Biochemist: The target is the organic solvent tolerance-like N-terminal domain-containing protein from Robiginitomaculaceae.

Its sequence, possibly a single domain: MRTVLRLIAGTCAALAFAGSAHAQFAGAAGGNIELYADDAVSSKGVTTLTGQVDARQDDVRILADKMVIYSKPSSTGGTPSVGTAAGDIERIVATGNFFYITPTQEVRGDKGVYMAVEDTFEVTGNVILTQEDSVVRGTRLIYELGSQKARVISECKGRQCGRQSRVAILIKNTPQAAATSS

The starting 65-residue minibinder: QRIYIYIYLRNFKGFNEERARRRFGPNVEVESERDPDGRPRYAFRIEAPRSSGLLALFLALLAAQ

Backbone model:
Amino acid sequence: MRTVLRLIAGTCAALAFAGSAHAQFAGAAGGNIELYADDAVSSKGVTTLTGQVDARQDDVRILADKMVIYSKPSSTGGTPSVGTAAGDIERIVATGNFFYITPTQEVRGDKGVYMAVEDTFEVTGNVILTQEDSVVRGTRLIYELGSQKARVISECKGRQCGRQSRVAILIKNTPQAAATSS
Amino acid sequence: QRIYIYIYLRNFKGFNEERARRRFGPNVEVESERDPDGRPRYAFRIEAPRSSGLLALFLALLAAQ
């Protein structure tokens, strides 16, 4: 008695529901990291970077005049080491000429704050969000990294706000020609 | 899988290379050079396991304390 073998078991459910987000502040799969700054000072769980701070990973770039990294003051680890759990970072504050640049978006403002618990960053002061087809202006932008959604808001209601306190939206229809460097 | 973290400082007053190697351990290379405009430039290269993107950078900076 011979049993017919059916070897059709290649049911590859290639349903990768794990959304691999592009590299951002919390980029998990990014390549090498480059940081430029004039000065760095670390003390008691606070690191201050000053002078043309420029951080890059893959296609993401962050610029500011100053950046302050706050970590938990807990002595959980005691001895710092490279590669130890990054969950000790609580907040990152970037001030002065803030830029967050990706292939699809550019956010600029006076100040940017990353809040690790909420996994959000907030840009305030003369905010401009540039996307493929639009330019949005406001006083505050909240970017949720998990959902990859940005909200541009005004802290002031109605027409009594100053000209730069209101949300303004410009839809771009014509791509600008790239400037040729000399 | 491992990544490199490159940190470039133009002005690092009081930088001590021997202390930096003691604090960062064997996975740190420290190099100094001058920019074309003559300003001091210090470069750090830290080899680290890939745990998180920019957060690994901040862990390296905290380790410099």

Where do they meet?

Structural biologist: The binder's first strand pairs with the target strand running from Ile33 to Ala37. Its second helix lays leucines and a phenylalanine against a hydrophobic surface that includes target Leu35, Leu49, Ile62, Met67, Ile69, Ile89 and Ile92. All the structures and binding effects here are computed, not measured in a laboratory.

Biochemist: What does I5R do?

Structural biologist: Binder Ile5, in the first strand, rests against target Ile33. With arginine, predicted binding is reduced, so the starting sequence remains the working design. No reliable pose emerges, but a charged group probably makes a poor partner for that isoleucine.

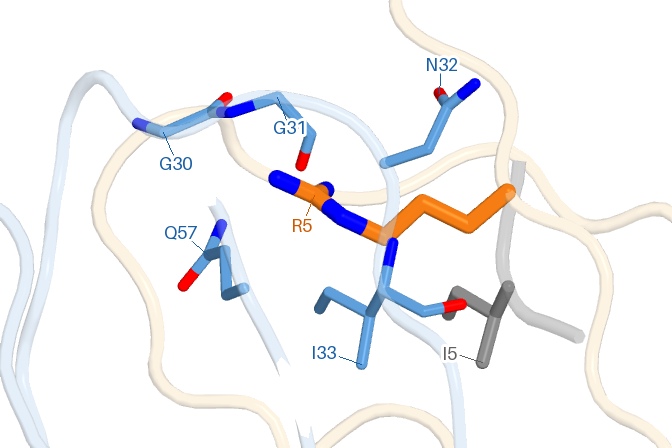
I5R overlaid on the earlier pose near target Asn32 and Ile33, with the old side chain gray, the new one orange and target residues blue. These views use one predicted model apiece and draw its polar contacts as dashes; only those that persist from model to model count as bonds in the text.

Biochemist: And I46R+L61I?

Structural biologist: Binder Ile46, in the fourth strand, touches target Val82, while Leu61 in the second helix meets target Leu35 and Leu49. The modelled interaction gets weaker, and the binder's placement is uncertain. Either the charge beside a valine or a beta-branched residue in the helix could be responsible. Both swaps are dropped.

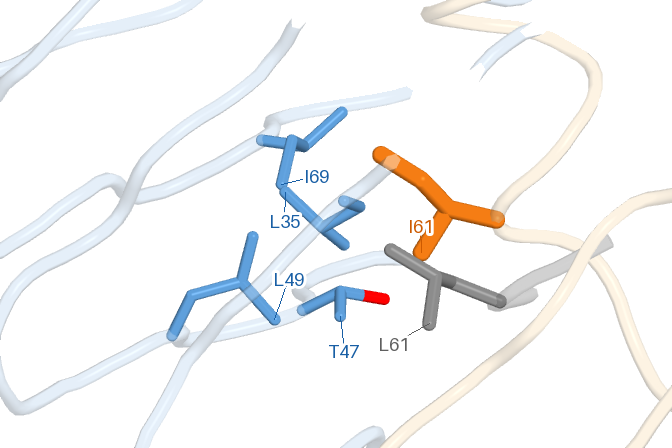
L61I overlaid on the earlier pose, with target Leu35, Thr47, Leu49 and Ile69.

Biochemist: What about R10Q?

Structural biologist: Binder Arg10 sits in the loop after the first strand, against target Asp38. Predicted binding is essentially unchanged, and the swap isn't kept. The pose shifts, with glutamine still touching Asp38 and making a backbone hydrogen bond to it. A positive charge seems dispensable here.

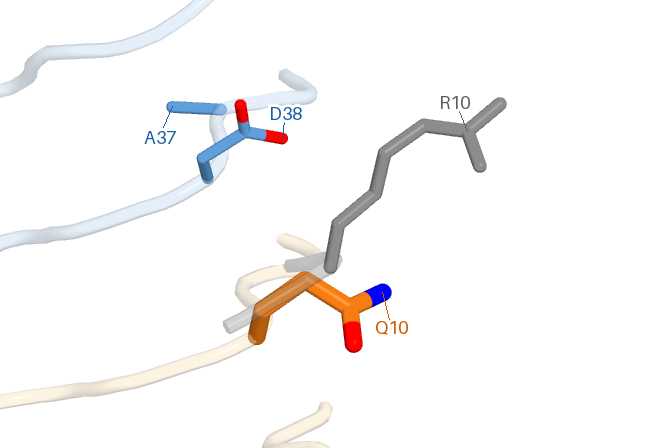
R10Q beside target Ala37 and Asp38.

Biochemist: How does L9N+F58I fare?

Structural biologist: Binder Leu9 covers target Ala37 and Ala40, and Phe58 reaches from the helix to target Met67, Ile69, Ile89 and Ile92. The pair is predicted to be harmful and is discarded. There is no dependable pose. Both swaps remove nonpolar surface, which may matter, but their effects can't be separated.

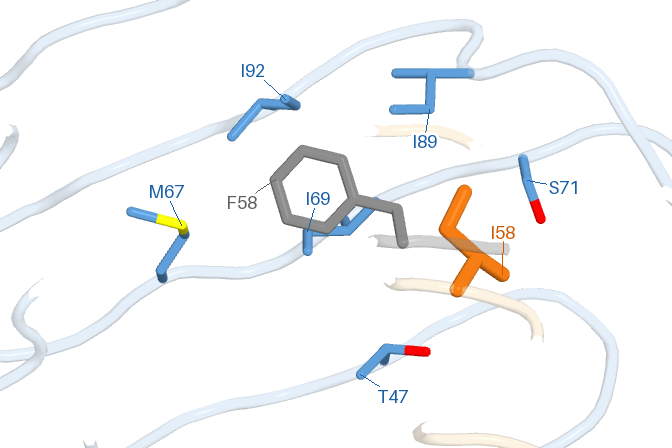
F58I among target Met67, Ile69, Ile89 and Ile92.

Biochemist: What happens with K13R+L59E?

Structural biologist: Binder Lys13, in the second strand, has no steady target contact, and Leu59 in the helix lies on target Ala85 and Ala86. Predicted affinity is higher, making this the working design. Arg13 touches target Val41 and pairs its backbone with Ala40 and Ser42. Glu59 hydrogen-bonds to the backbone of target Gly87, Asp88 and Ile89, despite Asp88's like charge. Longer strand pairing and an anchored target loop could each contribute.

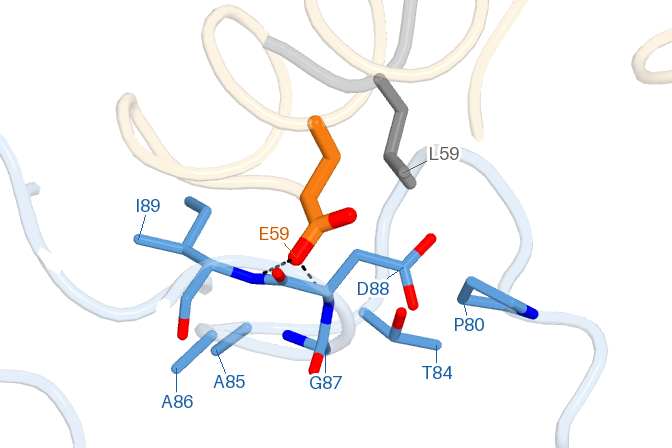
L59E along the target loop from Ala85 to Asp88, with Ile89.

Biochemist: Then R10L+L55W?

Structural biologist: Binder Arg10 now forms a salt bridge with target Asp38, and Leu55 in the helix contacts target Phe25, Ala85, Ala86 and Tyr114. This variant has lower predicted affinity and is set aside. Its pose is unresolved. Leucine cannot make the salt bridge, and tryptophan may be too bulky, though neither is tested alone.

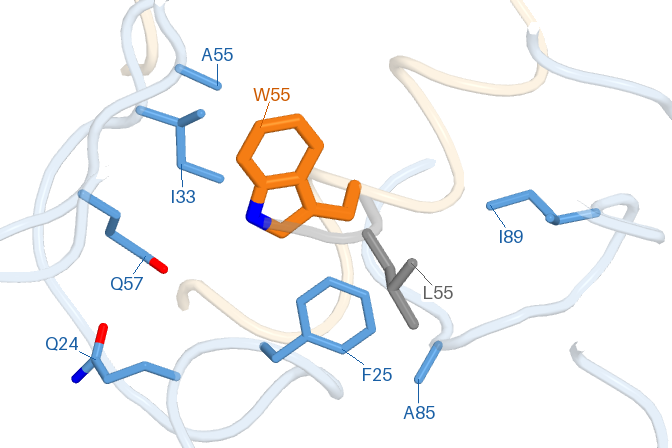
L55W overlaid on the earlier pose, near target Phe25, Ala85 and Ile89.

Biochemist: What does L54I change?

Structural biologist: Binder Leu54, early in the helix, nestles against target Ala55, Arg56, Gln57 and Ile62, with a backbone hydrogen bond to Gln24. Predicted binding is reduced, so leucine stays. The pose moves, isoleucine only grazes target Ala26, Ile33 and Ile89, and binder Asn11 and Phe12 lose contact with target Ala40. Since the two side chains are isomers, shape or helix preference probably matters more than hydrophobicity alone.

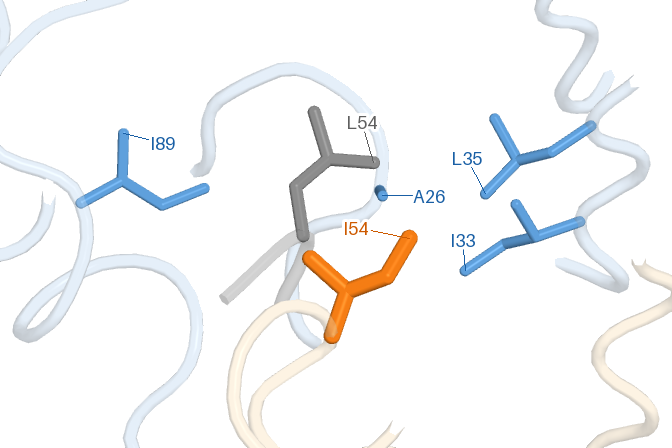
L54I with the old binder overlaid on the new pose, near target Ala26, Ile33 and Ile89.

Biochemist: And L9K+L54Q?

Structural biologist: Binder Leu9 still covers target Ala37 and Ala40, and Leu54 has the contacts just described. The modelled interaction gets much weaker, and the variant is dropped. No trustworthy pose is found. Polar groups replace leucines in both the strand and the helix, plausibly loosening two anchors at once.

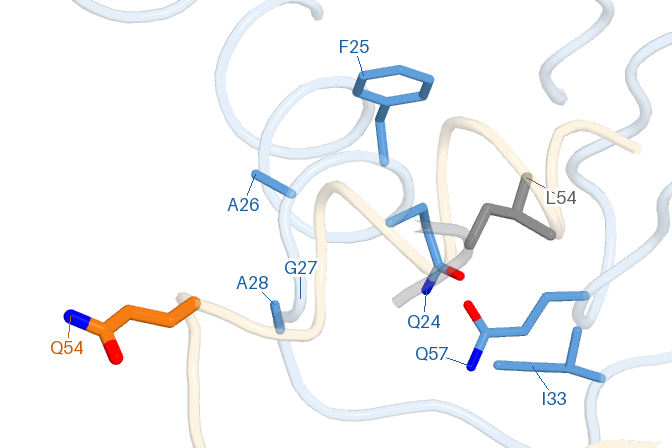
L54Q overlaid on the earlier pose, with target Gln24, Phe25, Ile33 and Gln57.

Biochemist: What comes of S51D+F58L?

Structural biologist: Binder Ser51, in the loop before the helix, brushes target Gly27, Ala28 and Ala29. Phe58 contacts target Met67, Ile69 and Ile92. The pair is predicted to be harmless, though with no clear gain it isn't adopted. Asp51 has no lasting contact, Leu58 touches target Leu35, and binder Arg13 loses its backbone pairing. An aromatic ring at 58 appears optional in this combination; the contacts don't explain why those losses cost so little.

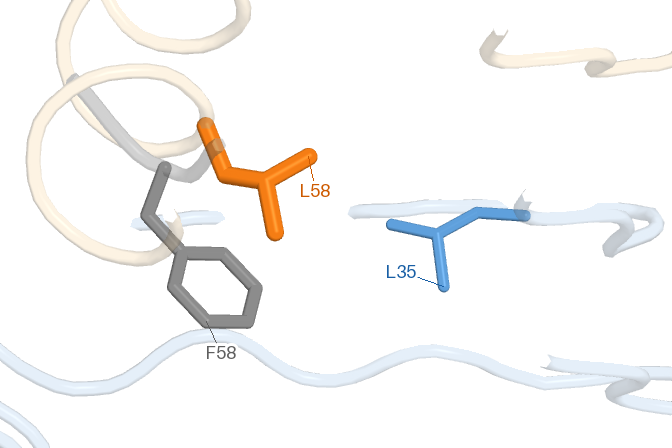
F58L with the old binder overlaid on the new pose, beside target Leu35.

Biochemist: How about L55F?

Structural biologist: Binder Leu55 lies among target Phe25, Ala85, Ala86 and Tyr114. Phenylalanine is predicted to be harmful, so it isn't retained. It keeps target Phe25 but otherwise meets Ile69 and Ile89. The pose shifts, and binder Ile3 and Ile5 lose target Ile33. The larger ring may fit only by displacing the binder.

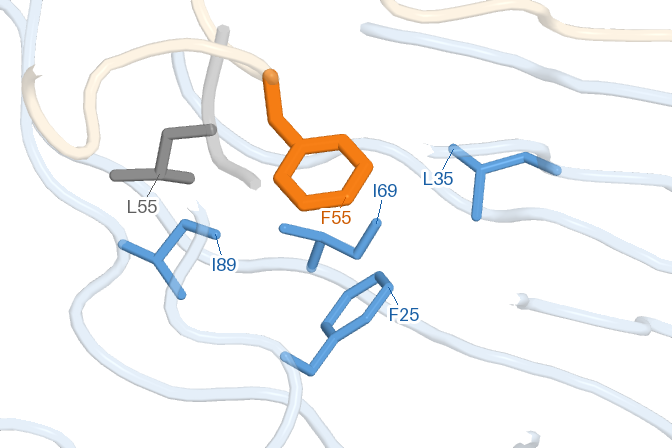
L55F with the old binder overlaid on the new pose, near target Phe25, Ile69 and Ile89.

Biochemist: What does L9I do?

Structural biologist: Binder Leu9 ends the first strand, over target Ala37 and Ala40. Predicted binding is improved, and Ile9 joins the working design. It touches target Asp39 and Ala40, and binder Arg10 gains a backbone hydrogen bond to target Ala37, although a few contacts elsewhere disappear. Isoleucine favors strands and remains nonpolar, unlike the asparagine and lysine in earlier pairs, so it may steady this strand end.

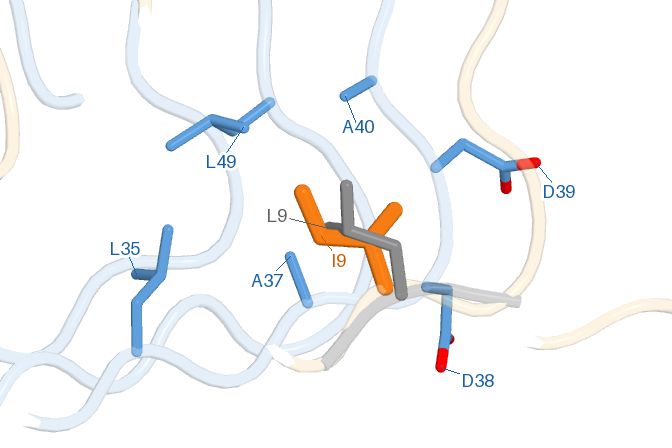
L9I beside target Ala37, Asp38, Asp39 and Ala40.

Biochemist: And L55V+L61D?

Structural biologist: Binder Leu55 now leans on target Tyr114. Leu61 contacts target Leu35 and Leu49 and hydrogen-bonds to the backbone of Thr47. Predicted affinity is far lower, and both leucines stay. Without a credible pose I can only infer the cause: aspartate would bury a charge among leucines, while valine is shorter and less suited to a helix.

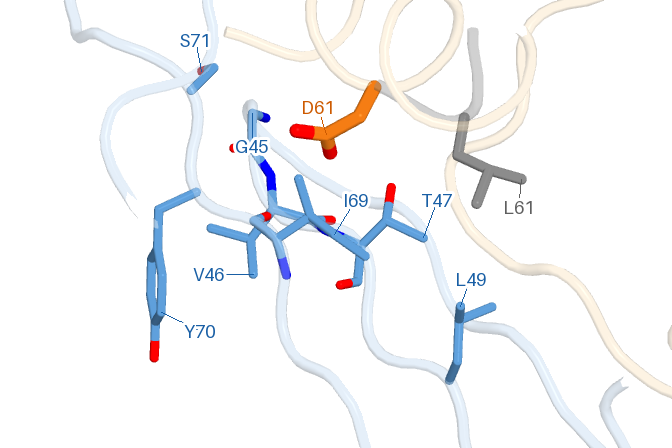
L61D overlaid on the earlier pose, with target Thr47, Leu49 and Ile69.

Biochemist: What about S51G+G53T?

Structural biologist: Both sit in the binder loop before the helix. Ser51 has no steady contact, and Gly53 skims target Ile33 and Gln57. The modelled interaction gets stronger, so both swaps are carried forward. Gly51 stays free, and Thr53 only lightly touches target Ala23, Gln24, Ile33 and Gln57. Farther along, binder Leu61 gains target Ser42 and Ile69, and Leu62 gains Tyr70. The altered loop may seat the helix better, though neither swap can be credited alone.

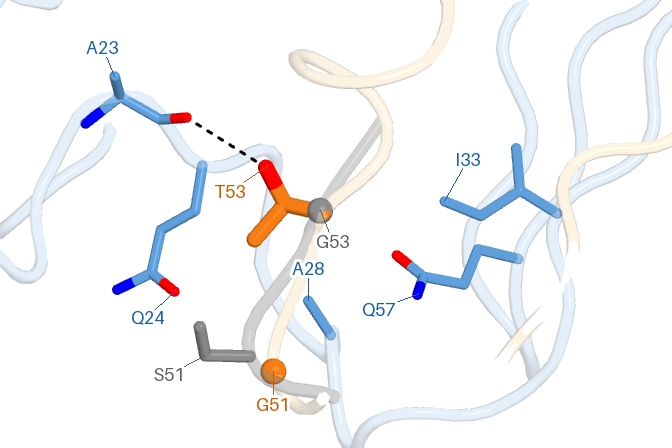
S51G+G53T near target Ala23, Gln24, Ile33 and Gln57.

Biochemist: How does R23K+E59P turn out?

Structural biologist: Binder Arg23, in the first helix, has only a glancing contact with target Asp88. Glu59 lies along target Gly87 to Ile89, hydrogen-bonding to Asp88's backbone. Predicted binding is sharply reduced, and the pair is discarded. Lys23 touches target Pro80, Pro59 keeps only Ile89, and binder Leu61 loses its hydrogen bonds and its contact with target Ile69. Proline is the likelier cause, since it disrupts helices and cannot replace glutamate's hydrogen bond, but it isn't tested alone.

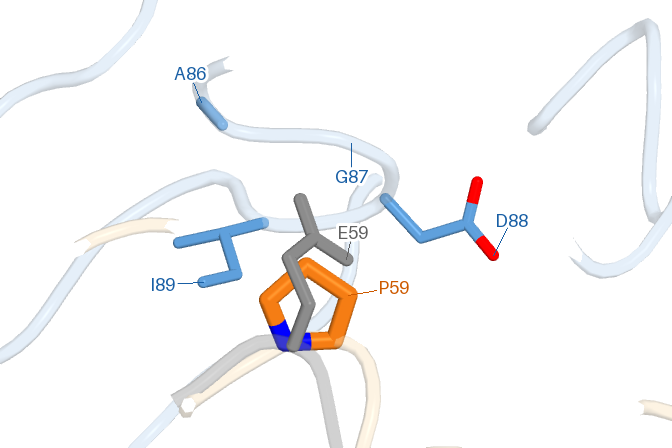
E59P beside target Gly87, Asp88 and Ile89.

Biochemist: What happens with Y6I?

Structural biologist: Binder Tyr6 touches target Asn32, and its backbone pairs with Ile33 and Leu35. The swap is predicted to be helpful and enters the working design. Isoleucine gives up the Asn32 contact but keeps the pairing, while binder Ile9 gains target Asp38. The benefit may come from a beta-branched side chain holding the strand in shape.

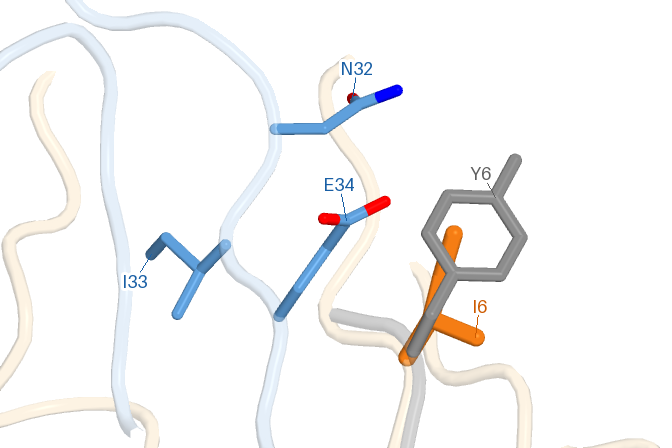
Y6I across from target Asn32, Ile33 and Glu34.

Biochemist: And I6R?

Structural biologist: Binder Ile6 engages target Ile33 and Leu35 through its backbone. With arginine the modelled interaction gets weaker, so isoleucine stays. The pairing survives, but no salt bridge forms with nearby target Glu34. Binder Ile9 loses target Ala37 and Asp38, and Phe58 loses Ile62. Flexible arginine probably supports the strand less well.

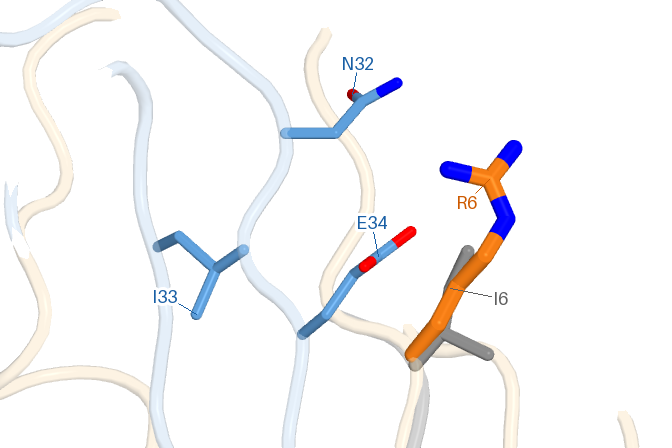
I6R across from target Asn32, Ile33 and Glu34.

Biochemist: What does S52G+T53K do?

Structural biologist: In the binder loop, Ser52 has a backbone hydrogen bond with target Gln57, and Thr53 rests on target Ala26. Predicted affinity is much lower, and the working design stands. The pose is too uncertain to read. Consecutive glycines might leave the loop too mobile, or lysine might fit poorly at the start of the helix.

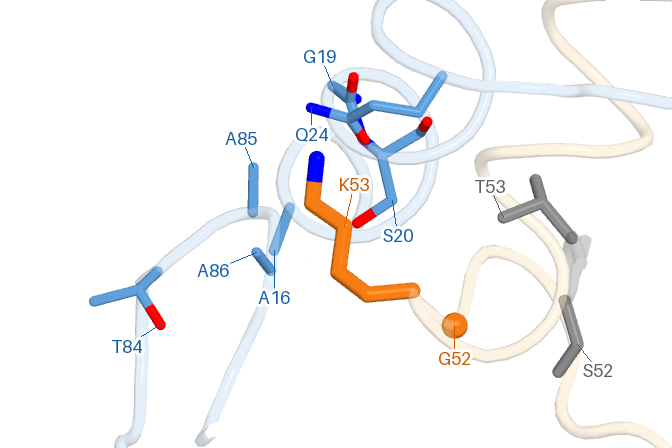
S52G+T53K overlaid on the earlier pose, near target Gln24, Thr84, Ala85 and Ala86.

Biochemist: Which design is best overall?

Structural biologist: The one carrying Y6I+L9I+K13R+S51G+G53T+L59E. Its predicted binding is greatly improved over the start, and its interface is modelled with confidence.

Its sequence: QRIYIIIYIRNFRGFNEERARRRFGPNVEVESERDPDGRPRYAFRIEAPRGSTLLALFEALLAAQ

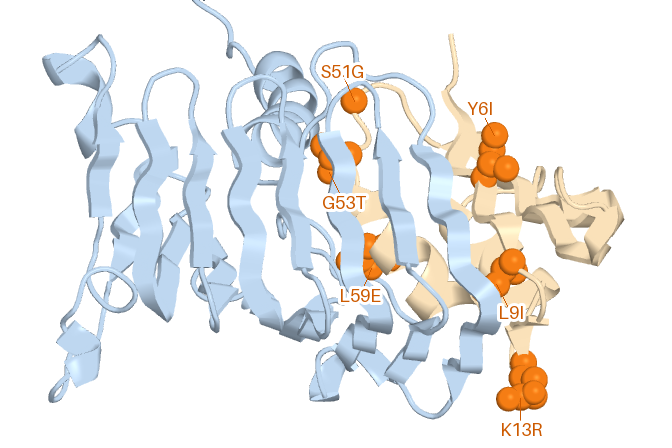
The whole final complex, with the target pale blue, the binder pale orange and side chains that differ from the start as orange spheres.

Biochemist: So what does this target want from a binder?

Structural biologist: The predictions favor backbone pairing from binder positions 4 to 13 along target Asn32 to Ser42. Isoleucine suits binder positions 5, 6 and 9, apparently for nonpolar contact or strand shape, while position 10 accepts arginine or glutamine opposite target Asp38.

They also favor a helix covering the target's hydrophobic surface, with leucines at binder positions 54, 55, 57, 61 and 62 and phenylalanine, or possibly leucine, at 58. Glu59 caps the target backbone at Gly87 to Ile89, though its benefit is seen only together with Arg13. Likewise, Gly51 and Thr53 are favored as a pair in the binder loop, flanking Ser52.

The predictions argue against arginine at binder positions 5 and 6, isoleucine at 54 and phenylalanine at 55. With less certainty, because those swaps come in pairs, they also discourage polar or charged residues at 9, 54 and 61, proline at 59, and Gly52 combined with Lys53.